Mutating an antibody against a NifU C-terminal domain

The starting design was an antibody Fv set against a helix and neighbouring strands of a bacterial NifU C-terminal domain-containing protein, from a family involved in iron-sulfur cluster assembly. All structures here, and every rise, fall or tie in binding, were computed rather than measured.

Target: MAGKKTTNKKTDFLKLSIDDQVEAVHNALSDEVYPQLEMHGGGMEIMDIEGTDVLIRYYGACGHCPISESITLPFIEETLQKKVDSKIKVVIV

Starting design: VH: QVQLQQPGAELVKPGASVRLSCKASGYTFTNYWIYWVRQRPGQGLQSIGGINTGSGNTNFNERFKTKATLTVDKSSSIAYLQLNSLTSEDSAVYYCTRGHEYLSPQRFDYWGQGTLVTVSA VL: DIQMTQTTSSLSASLGDRVTISCRASQDIIRFLNWYQQKPDGTVKLLIYYSHRLHSGVSSRFSGSGSGTDYSLTIKNLEQEDIATYFCQQSNRYPATFGGGTKLEIK

A model of the two together, with the target as the first chain:
């Protein structure tokens, strides 16, 4: 894993390569979001990143559940806004 | 600089097996899946399948599930495609290519030069 | 599987021209569409991903557009090095599938 310092967290997301952006998003989701989705029999995939829009697709139980739109999506978005970049929006595709 | 190195050619007999190699360099091998793509003479490209180089998990195009086996050697950064029960229909160029582990769409950003497999009696 | 169609199998153009290569999907692929260049020696490179985004190091002479089922690659100011076969590929659903290719020749 390429080393990334946390000394300048909020200003650099748009300057990252697509690979580094994906790794930042993935890492931010690893501690809480991925385990929560797995606990409920589902998961998510990162489909692409466009600007500060993070495009995702749910799979398993999460893909067809109304709870994923009203609770899980805000949870994912808030996690990324807190850990990665405050302007991130999560888009289900 | 990212490189995926493949041998140029393999000549094999019908009914035999062959194991094709793809040696990766210039990046962290376990951050990327390795995918394999076939191109028969005068035809387009056809996905065979891919392997997560960290976990060893595979994802196959159903058409190749019994024809092909995918493996990796993490310590040497080599991915392998084994083709079984070869017929003349398997004569093709076989490419390896990579896709980022955490990005679901199969975006193949770097390709090997391809190995020409010729199945001949 | 999603079928990808490139109805033009070969195309001739002059140096300096602008050409457009078309690609159609059998169903909506919501812009998960990539373009690849295969040189005569077999070398394959990614040009465009997500319908319109240039891969790192690719000339801005290449551009992509489209949505839904209809996509295109445009090459402007054609150069000798652009002699190649161009493939579209959808990445919306597994397995990835490719168009049949469009061979570009320079006259």
């Amino acid at each position: 894993m390429a080393g990334k310092k946390t000394t300048n967290k909020k200003t650099d997301f748009l300057k990252l390569s697509i690979d580094d952006q994906v790794e930042a998003v993935h890492n931010a989701l690893s501690d809480e979001v991925y385990p929560q989705l797995e606990m409920h029999g589902g998961g998510m995939e990162i489909m692409d990143i466009e600007g500060t829009d993070v495009l995702i697709r749910y799979y398993g139980a999460c893909g067809h559940c109304p709870i994923s739109e009203s609770i899980t999506l805000p949870f994912i978005e808030e996690t990324l806004q807190k850990k990665v970049d405050s302007k991130i929006k999560v888009v289900i595709v | 600089q990212v490189q995926l190195q493949q041998p140029g050619a393999e000549l094999v007999k019908p009914g035999a097996s062959v194991r094709l190699s793809c040696k990766a360099s210039g990046y962290t091998f376990t951050n990327y899946w390795i995918y394999w793509v076939r191109q028969r003479p005068g035809q387009g490209l056809q996905s065979i399948g891919g392997i997560n180089t960290g976990s060893g998990n595979t994802n196959f195009n159903e058409r190749f599930k019994t024809k092909a086996t995918l493996t990796v050697d993490k310590s040497s950064s080599i991915a392998y495609l084994q083709l079984n029960s070869l017929t003349s229909e398997d004569s093709a160029v076989y490419y390896c290519t990579r896709g980022h582990e955490y990005l679901s769409p199969q975006r193949f950003d770097y390709w090997g030069q391809g190995t020409l497999v010729t199945v001949s009696a | 599987d999603i079928q990808m169609t490139q109805t033009t199998s070969s195309l001739s153009a002059s140096l300096g021209d602008r050409v457009t290569i078309s690609c159609r999907a059998s169903q909506d692929i919501i812009r998960f569409l990539n373009w690849y260049q295969q040189k005569p020696d077999g070398t394959v490179k990614l040009l465009i991903y997500y319908s319109h985004r240039l891969h790192s190091g690719v000339s801005s002479r290449f551009s992509g557009s489209g949505s839904g089922t209809d996509y295109s690659l445009t090459i402007k100011n054609l150069e000798q090095e652009d002699i190649a076969t161009y493939f579209c590929q959808q990445s919306n659903r597994y397995p990835a599938t490719f168009g049949g290719g469009t061979k570009l020749e320079i006259k």

Antibody residues are marked HC (heavy chain) or LC (light chain) and numbered sequentially along each chain. Unmarked residues are the target's.

The heavy chain covered the helix, where HC Y32 and HC R107 met D19, and HC H100 and HC Y102 met E23. The middle of CDR-H3 reached the strands, with HC L103 against V22 and I46 and HC S104 hydrogen-bonded backbone to backbone with I46. On the light chain, LC F32 rested on M47 and V93, LC Y50 and LC R53 met D48, and LC N92 hydrogen-bonded to R57.

The first mutant combined HC N31R with LC I30L, and computed binding went up. In CDR-H1, the asparagine had only grazed E23, whereas the longer, positive arginine lay along it and formed a salt bridge. The CDR-L1 leucine merely brushed R57 and V93. The salt bridge was the likelier cause, though neither mutation was tried alone. Both were carried forward in the running best.

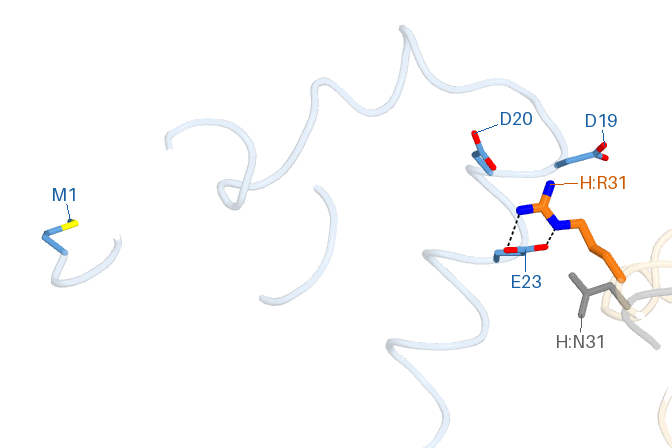
HC N31R near target D19, D20 and E23, with the old side chain gray, the new one orange and target residues blue. Throughout, dashed lines are the polar contacts of just the one model drawn; a bond that most other predictions lack is treated as absent in the text.

With HC S104D/LC R53G, computed binding fell sharply, and the antibody could not be placed reliably. The serine had hydrogen-bonded to E45, where an aspartate would face a like charge. Glycine removed the CDR-L2 side chain that had paired with D48. Either could have been responsible.

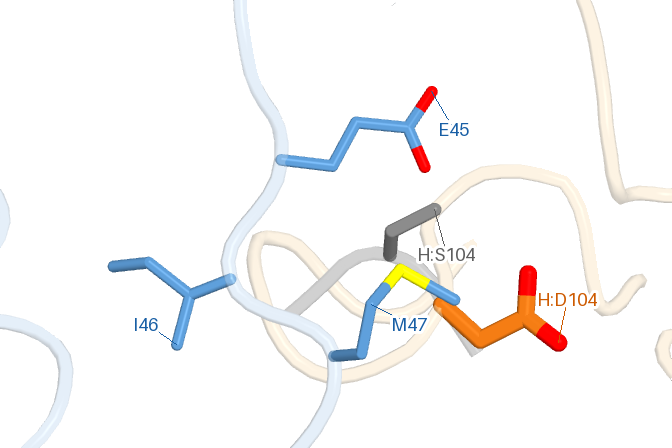
HC S104D beside target E45, I46 and M47.

HC L103Y/P105Y sent computed binding down. The first tyrosine kept the leucine's contacts with V22 and I46, reached M47 and hydrogen-bonded to D48. The second traded the proline's contact with M47 for M44, E45 and Y59. Meanwhile HC H100 lost V22, and HC R107 lost its salt bridge to D48. The bulky rings may have made their contacts at the expense of the loop's fit.

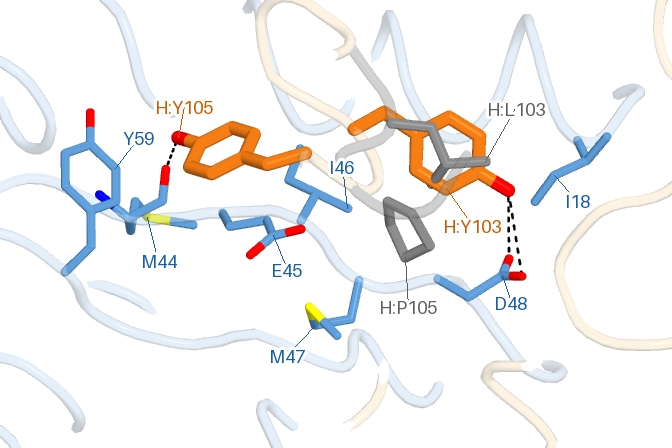
HC L103Y/P105Y among target I18, M44 to D48, and Y59.

The single mutation HC Y32Q brought a large drop in computed binding. The CDR-H1 tyrosine had hydrogen-bonded to D19, but glutamine made no lasting contact. The salt bridges of HC R31 and HC R107 went too, suggesting that the rigid ring helped seat the surrounding loops.

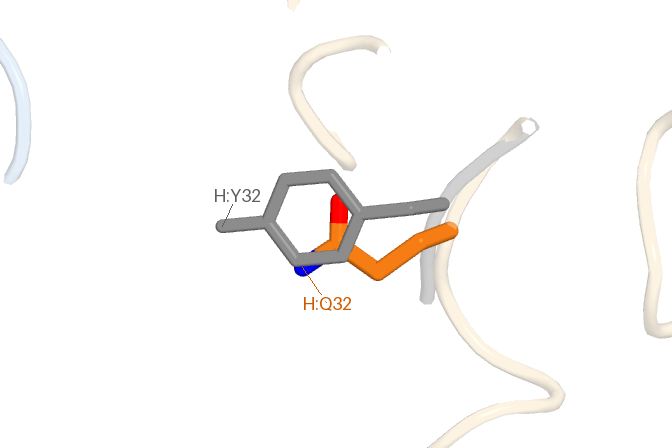
HC Y32Q, with the old binder laid onto the new pose and no target residue near enough to draw.

For HC H100Y/Y102I, computed binding went far down, leaving no trustworthy model of the complex. The histidine had lain against D19, V22 and E23, and the tyrosine against E23 and H26. A larger ring may have crowded the helix, or isoleucine may have covered it poorly.

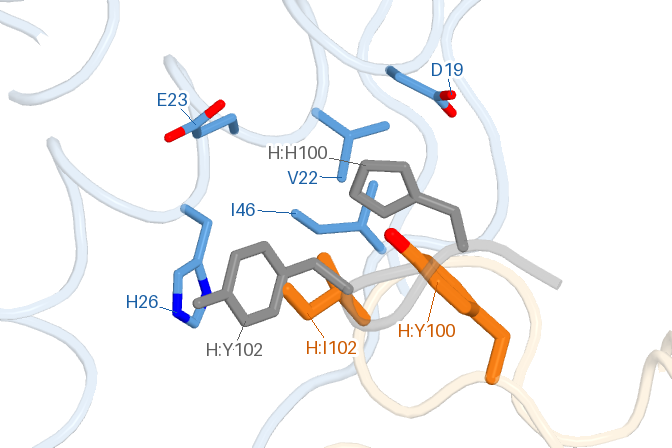
HC H100Y/Y102I by target D19, V22, E23, H26 and I46.

HC L103I/LC Y50H left computed binding about level. Isoleucine, similar to leucine in size and greasiness, kept V22 and I46 and added M47. In CDR-L2, histidine exchanged the tyrosine's contact with L55 for hydrogen bonds to D48 and E50, while HC R107 switched from D48 to D19. Gains and losses may have cancelled, and the running best stayed.

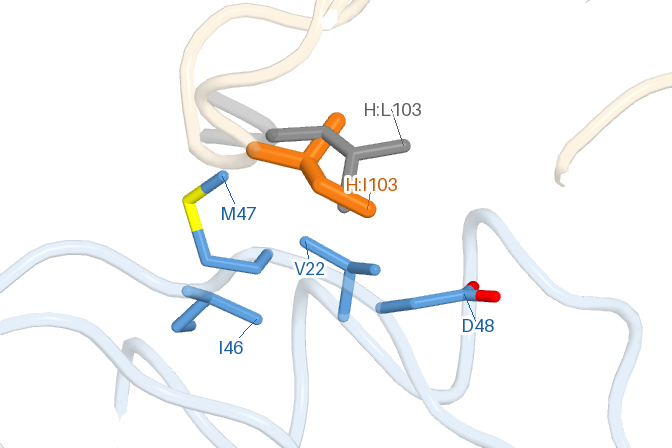
HC L103I with target V22, I46, M47 and D48.

Next came LC Y50D, and computed binding dropped steeply. A ring that had touched L55 became a negative charge close to D48. Across the interface, HC Y32 and HC H100 both let go of D19. Repulsion probably unsettled the pose, a problem that tyrosine and histidine would not have had.

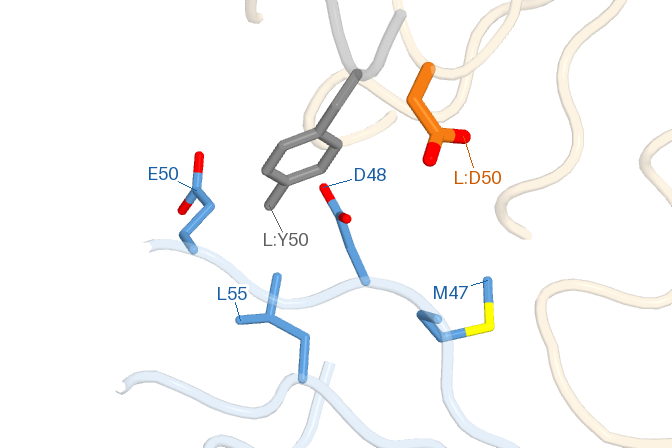
LC Y50D near target M47, D48, E50 and L55.

LC F32I also lowered computed binding by a wide margin. The CDR-L1 phenylalanine had covered M47 and V93, while isoleucine only skimmed M47 and R57. Being hydrophobic was apparently not enough, as this patch seemed to need the ring's reach and flat face.

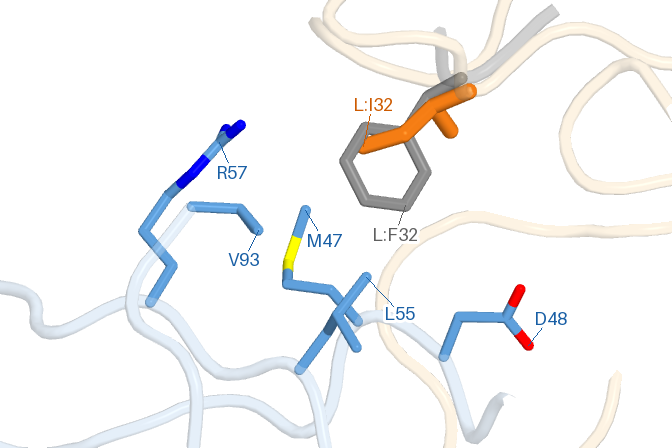
LC F32I facing target M47, D48, L55, R57 and V93.

Computed binding went far down with LC R53V, and the antibody's position became uncertain. Arginine had formed a salt bridge with D48, hydrogen-bonded to the I49 backbone and lain along E50. Short, uncharged valine could supply neither polar interaction. The loss also suggested that glycine here could have accounted for the earlier drop.

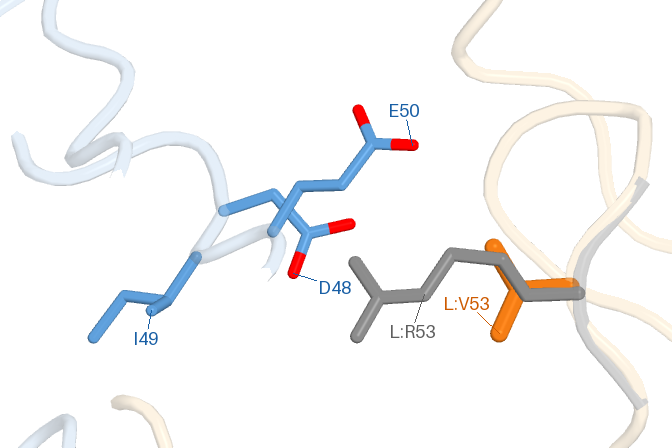
LC R53V laid onto the earlier design's pose, beside target D48, I49 and E50.

HC S104L/LC R93K took computed binding down. Leucine preserved the backbone bond to I46 but gave up the serine's hydrogen bond to E45, touching V22 and D48 instead. HC Y32 and HC H100 lost D19. The CDR-L3 arginine had sat near the like-charged R57, and lysine made no steady contact. The lost serine seemed the likelier cause, although the pairing left that open.

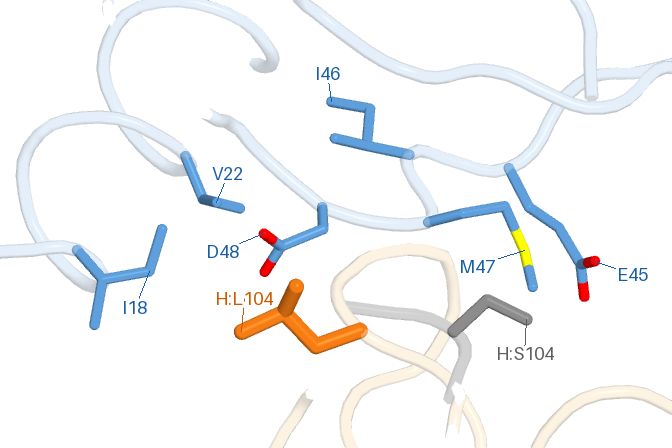
HC S104L among target I18, V22 and E45 to D48.

On its own, HC R107V cut computed binding severely and yielded no dependable pose. In the running best, this CDR-H3 arginine had formed a salt bridge with D48. It had paired with D19 in other models, so its value probably lay in a long, positive side chain able to reach either acid.

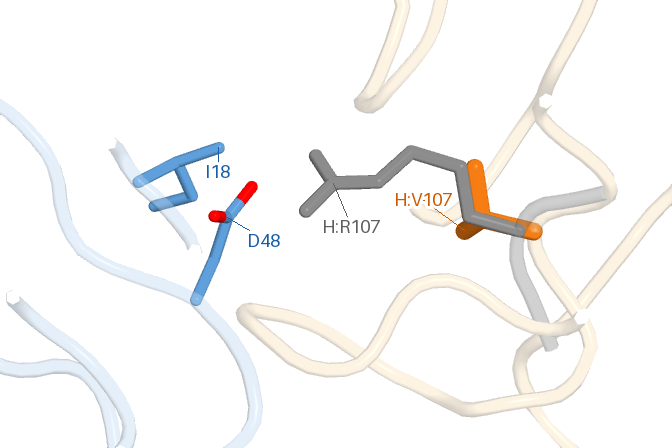
HC R107V laid onto the earlier design's pose, near target I18 and D48.

With HC H100L, computed binding went up. Leucine kept the histidine's contacts with D19 and V22 and dropped the one with E23. Around it, HC R31 gained a hydrogen bond to the D19 backbone, HC L103 reached M47, and HC R107 moved from D48 to D19. A compact hydrophobic side chain plausibly suited V22 better than a ring did. This became the running best.

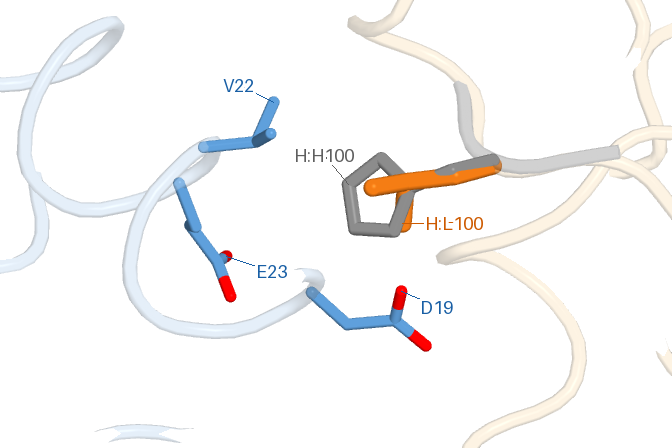
HC H100L against target D19, V22 and E23.

HC Y32E/S104P drove computed binding far down, with no convincing placement on the target. Glutamate put a negative charge where tyrosine had bonded to D19. Proline lacks both serine's hydroxyl and a backbone NH, so it threatened the bonds to E45 and I46. Their separate effects were unknown.

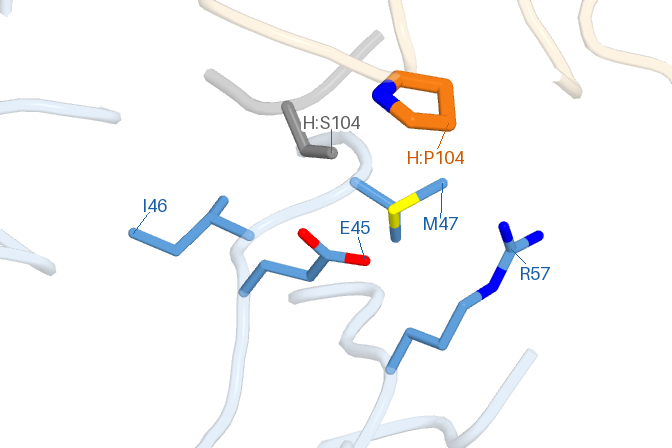
HC S104P laid onto the earlier design's pose, with target E45, I46, M47 and R57.

Computed binding rose with HC E101K/LC R53K. The LC lysine kept the arginine's interactions with D48, I49 and E50, and LC Y50 gained contact with E50. In CDR-H3, neither the glutamate nor its replacement held on to the target, so direct contacts explained little. Reversing that charge may have helped at a distance on such an acidic surface. Both mutations joined the running best.

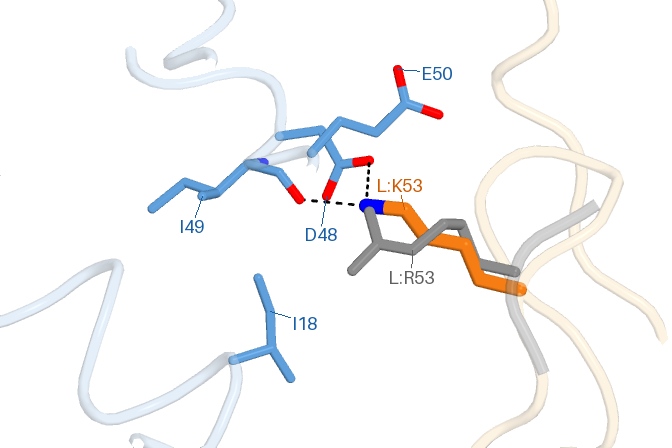
LC R53K near target I18, D48, I49 and E50.

HC G54D/LC K53R made no real difference to computed binding, and neither mutation was kept. The CDR-H2 position had no steady target contact before or after. The restored arginine made the same contacts as lysine, although LC Y50 lost E50. The two bases looked interchangeable, hinting that HC E101K had driven the previous gain.

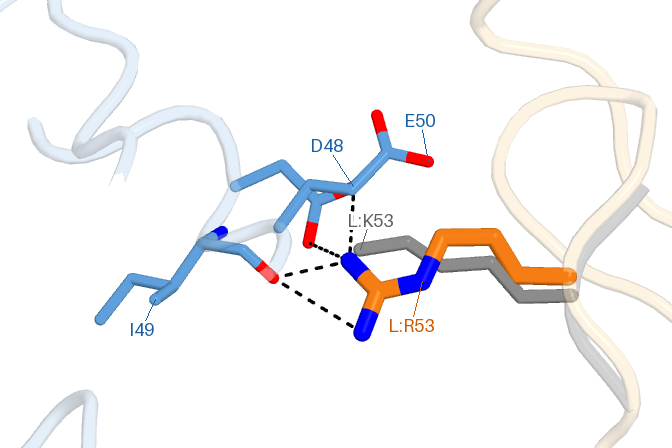
LC K53R beside target D48, I49 and E50.

The best design overall carried HC N31R/H100L/E101K and LC I30L/R53K. Its computed binding was far above the start, and its interface was predicted with confidence, with HC R31 forming salt bridges to both D20 and E23.

Final design: VH: QVQLQQPGAELVKPGASVRLSCKASGYTFTRYWIYWVRQRPGQGLQSIGGINTGSGNTNFNERFKTKATLTVDKSSSIAYLQLNSLTSEDSAVYYCTRGLKYLSPQRFDYWGQGTLVTVSA VL: DIQMTQTTSSLSASLGDRVTISCRASQDILRFLNWYQQKPDGTVKLLIYYSHKLHSGVSSRFSGSGSGTDYSLTIKNLEQEDIATYFCQQSNRYPATFGGGTKLEIK

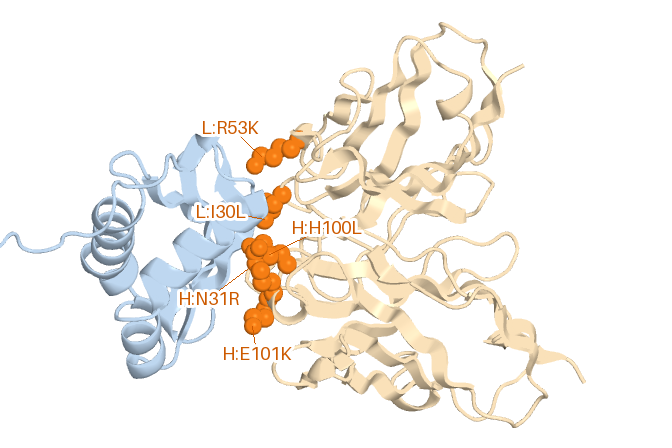
The final complex, with the target pale blue, the binder pale orange and side chains that differ from the start as orange spheres.

Against this target, the predictions favored long, positive side chains facing the acids: arginine at HC 107 for D19 or D48, arginine or lysine at LC 53 for D48 and, on evidence from a paired mutation, arginine at HC 31 for D20 and E23. They favored tyrosine at HC 32 beside D19 and phenylalanine at LC 32 over M47 and V93, with tyrosine or possibly histidine at LC 50. Around V22 and I46, they preferred medium-sized aliphatic residues, meaning leucine at HC 100 and leucine or isoleucine at HC 103. Serine at HC 104 looked worth keeping for its bonds to E45 and I46, though it was never changed alone. They weighed against placing acids next to the target's own, trading the anchoring bases or rings for short or aliphatic side chains, and crowding CDR-H3 with extra tyrosines.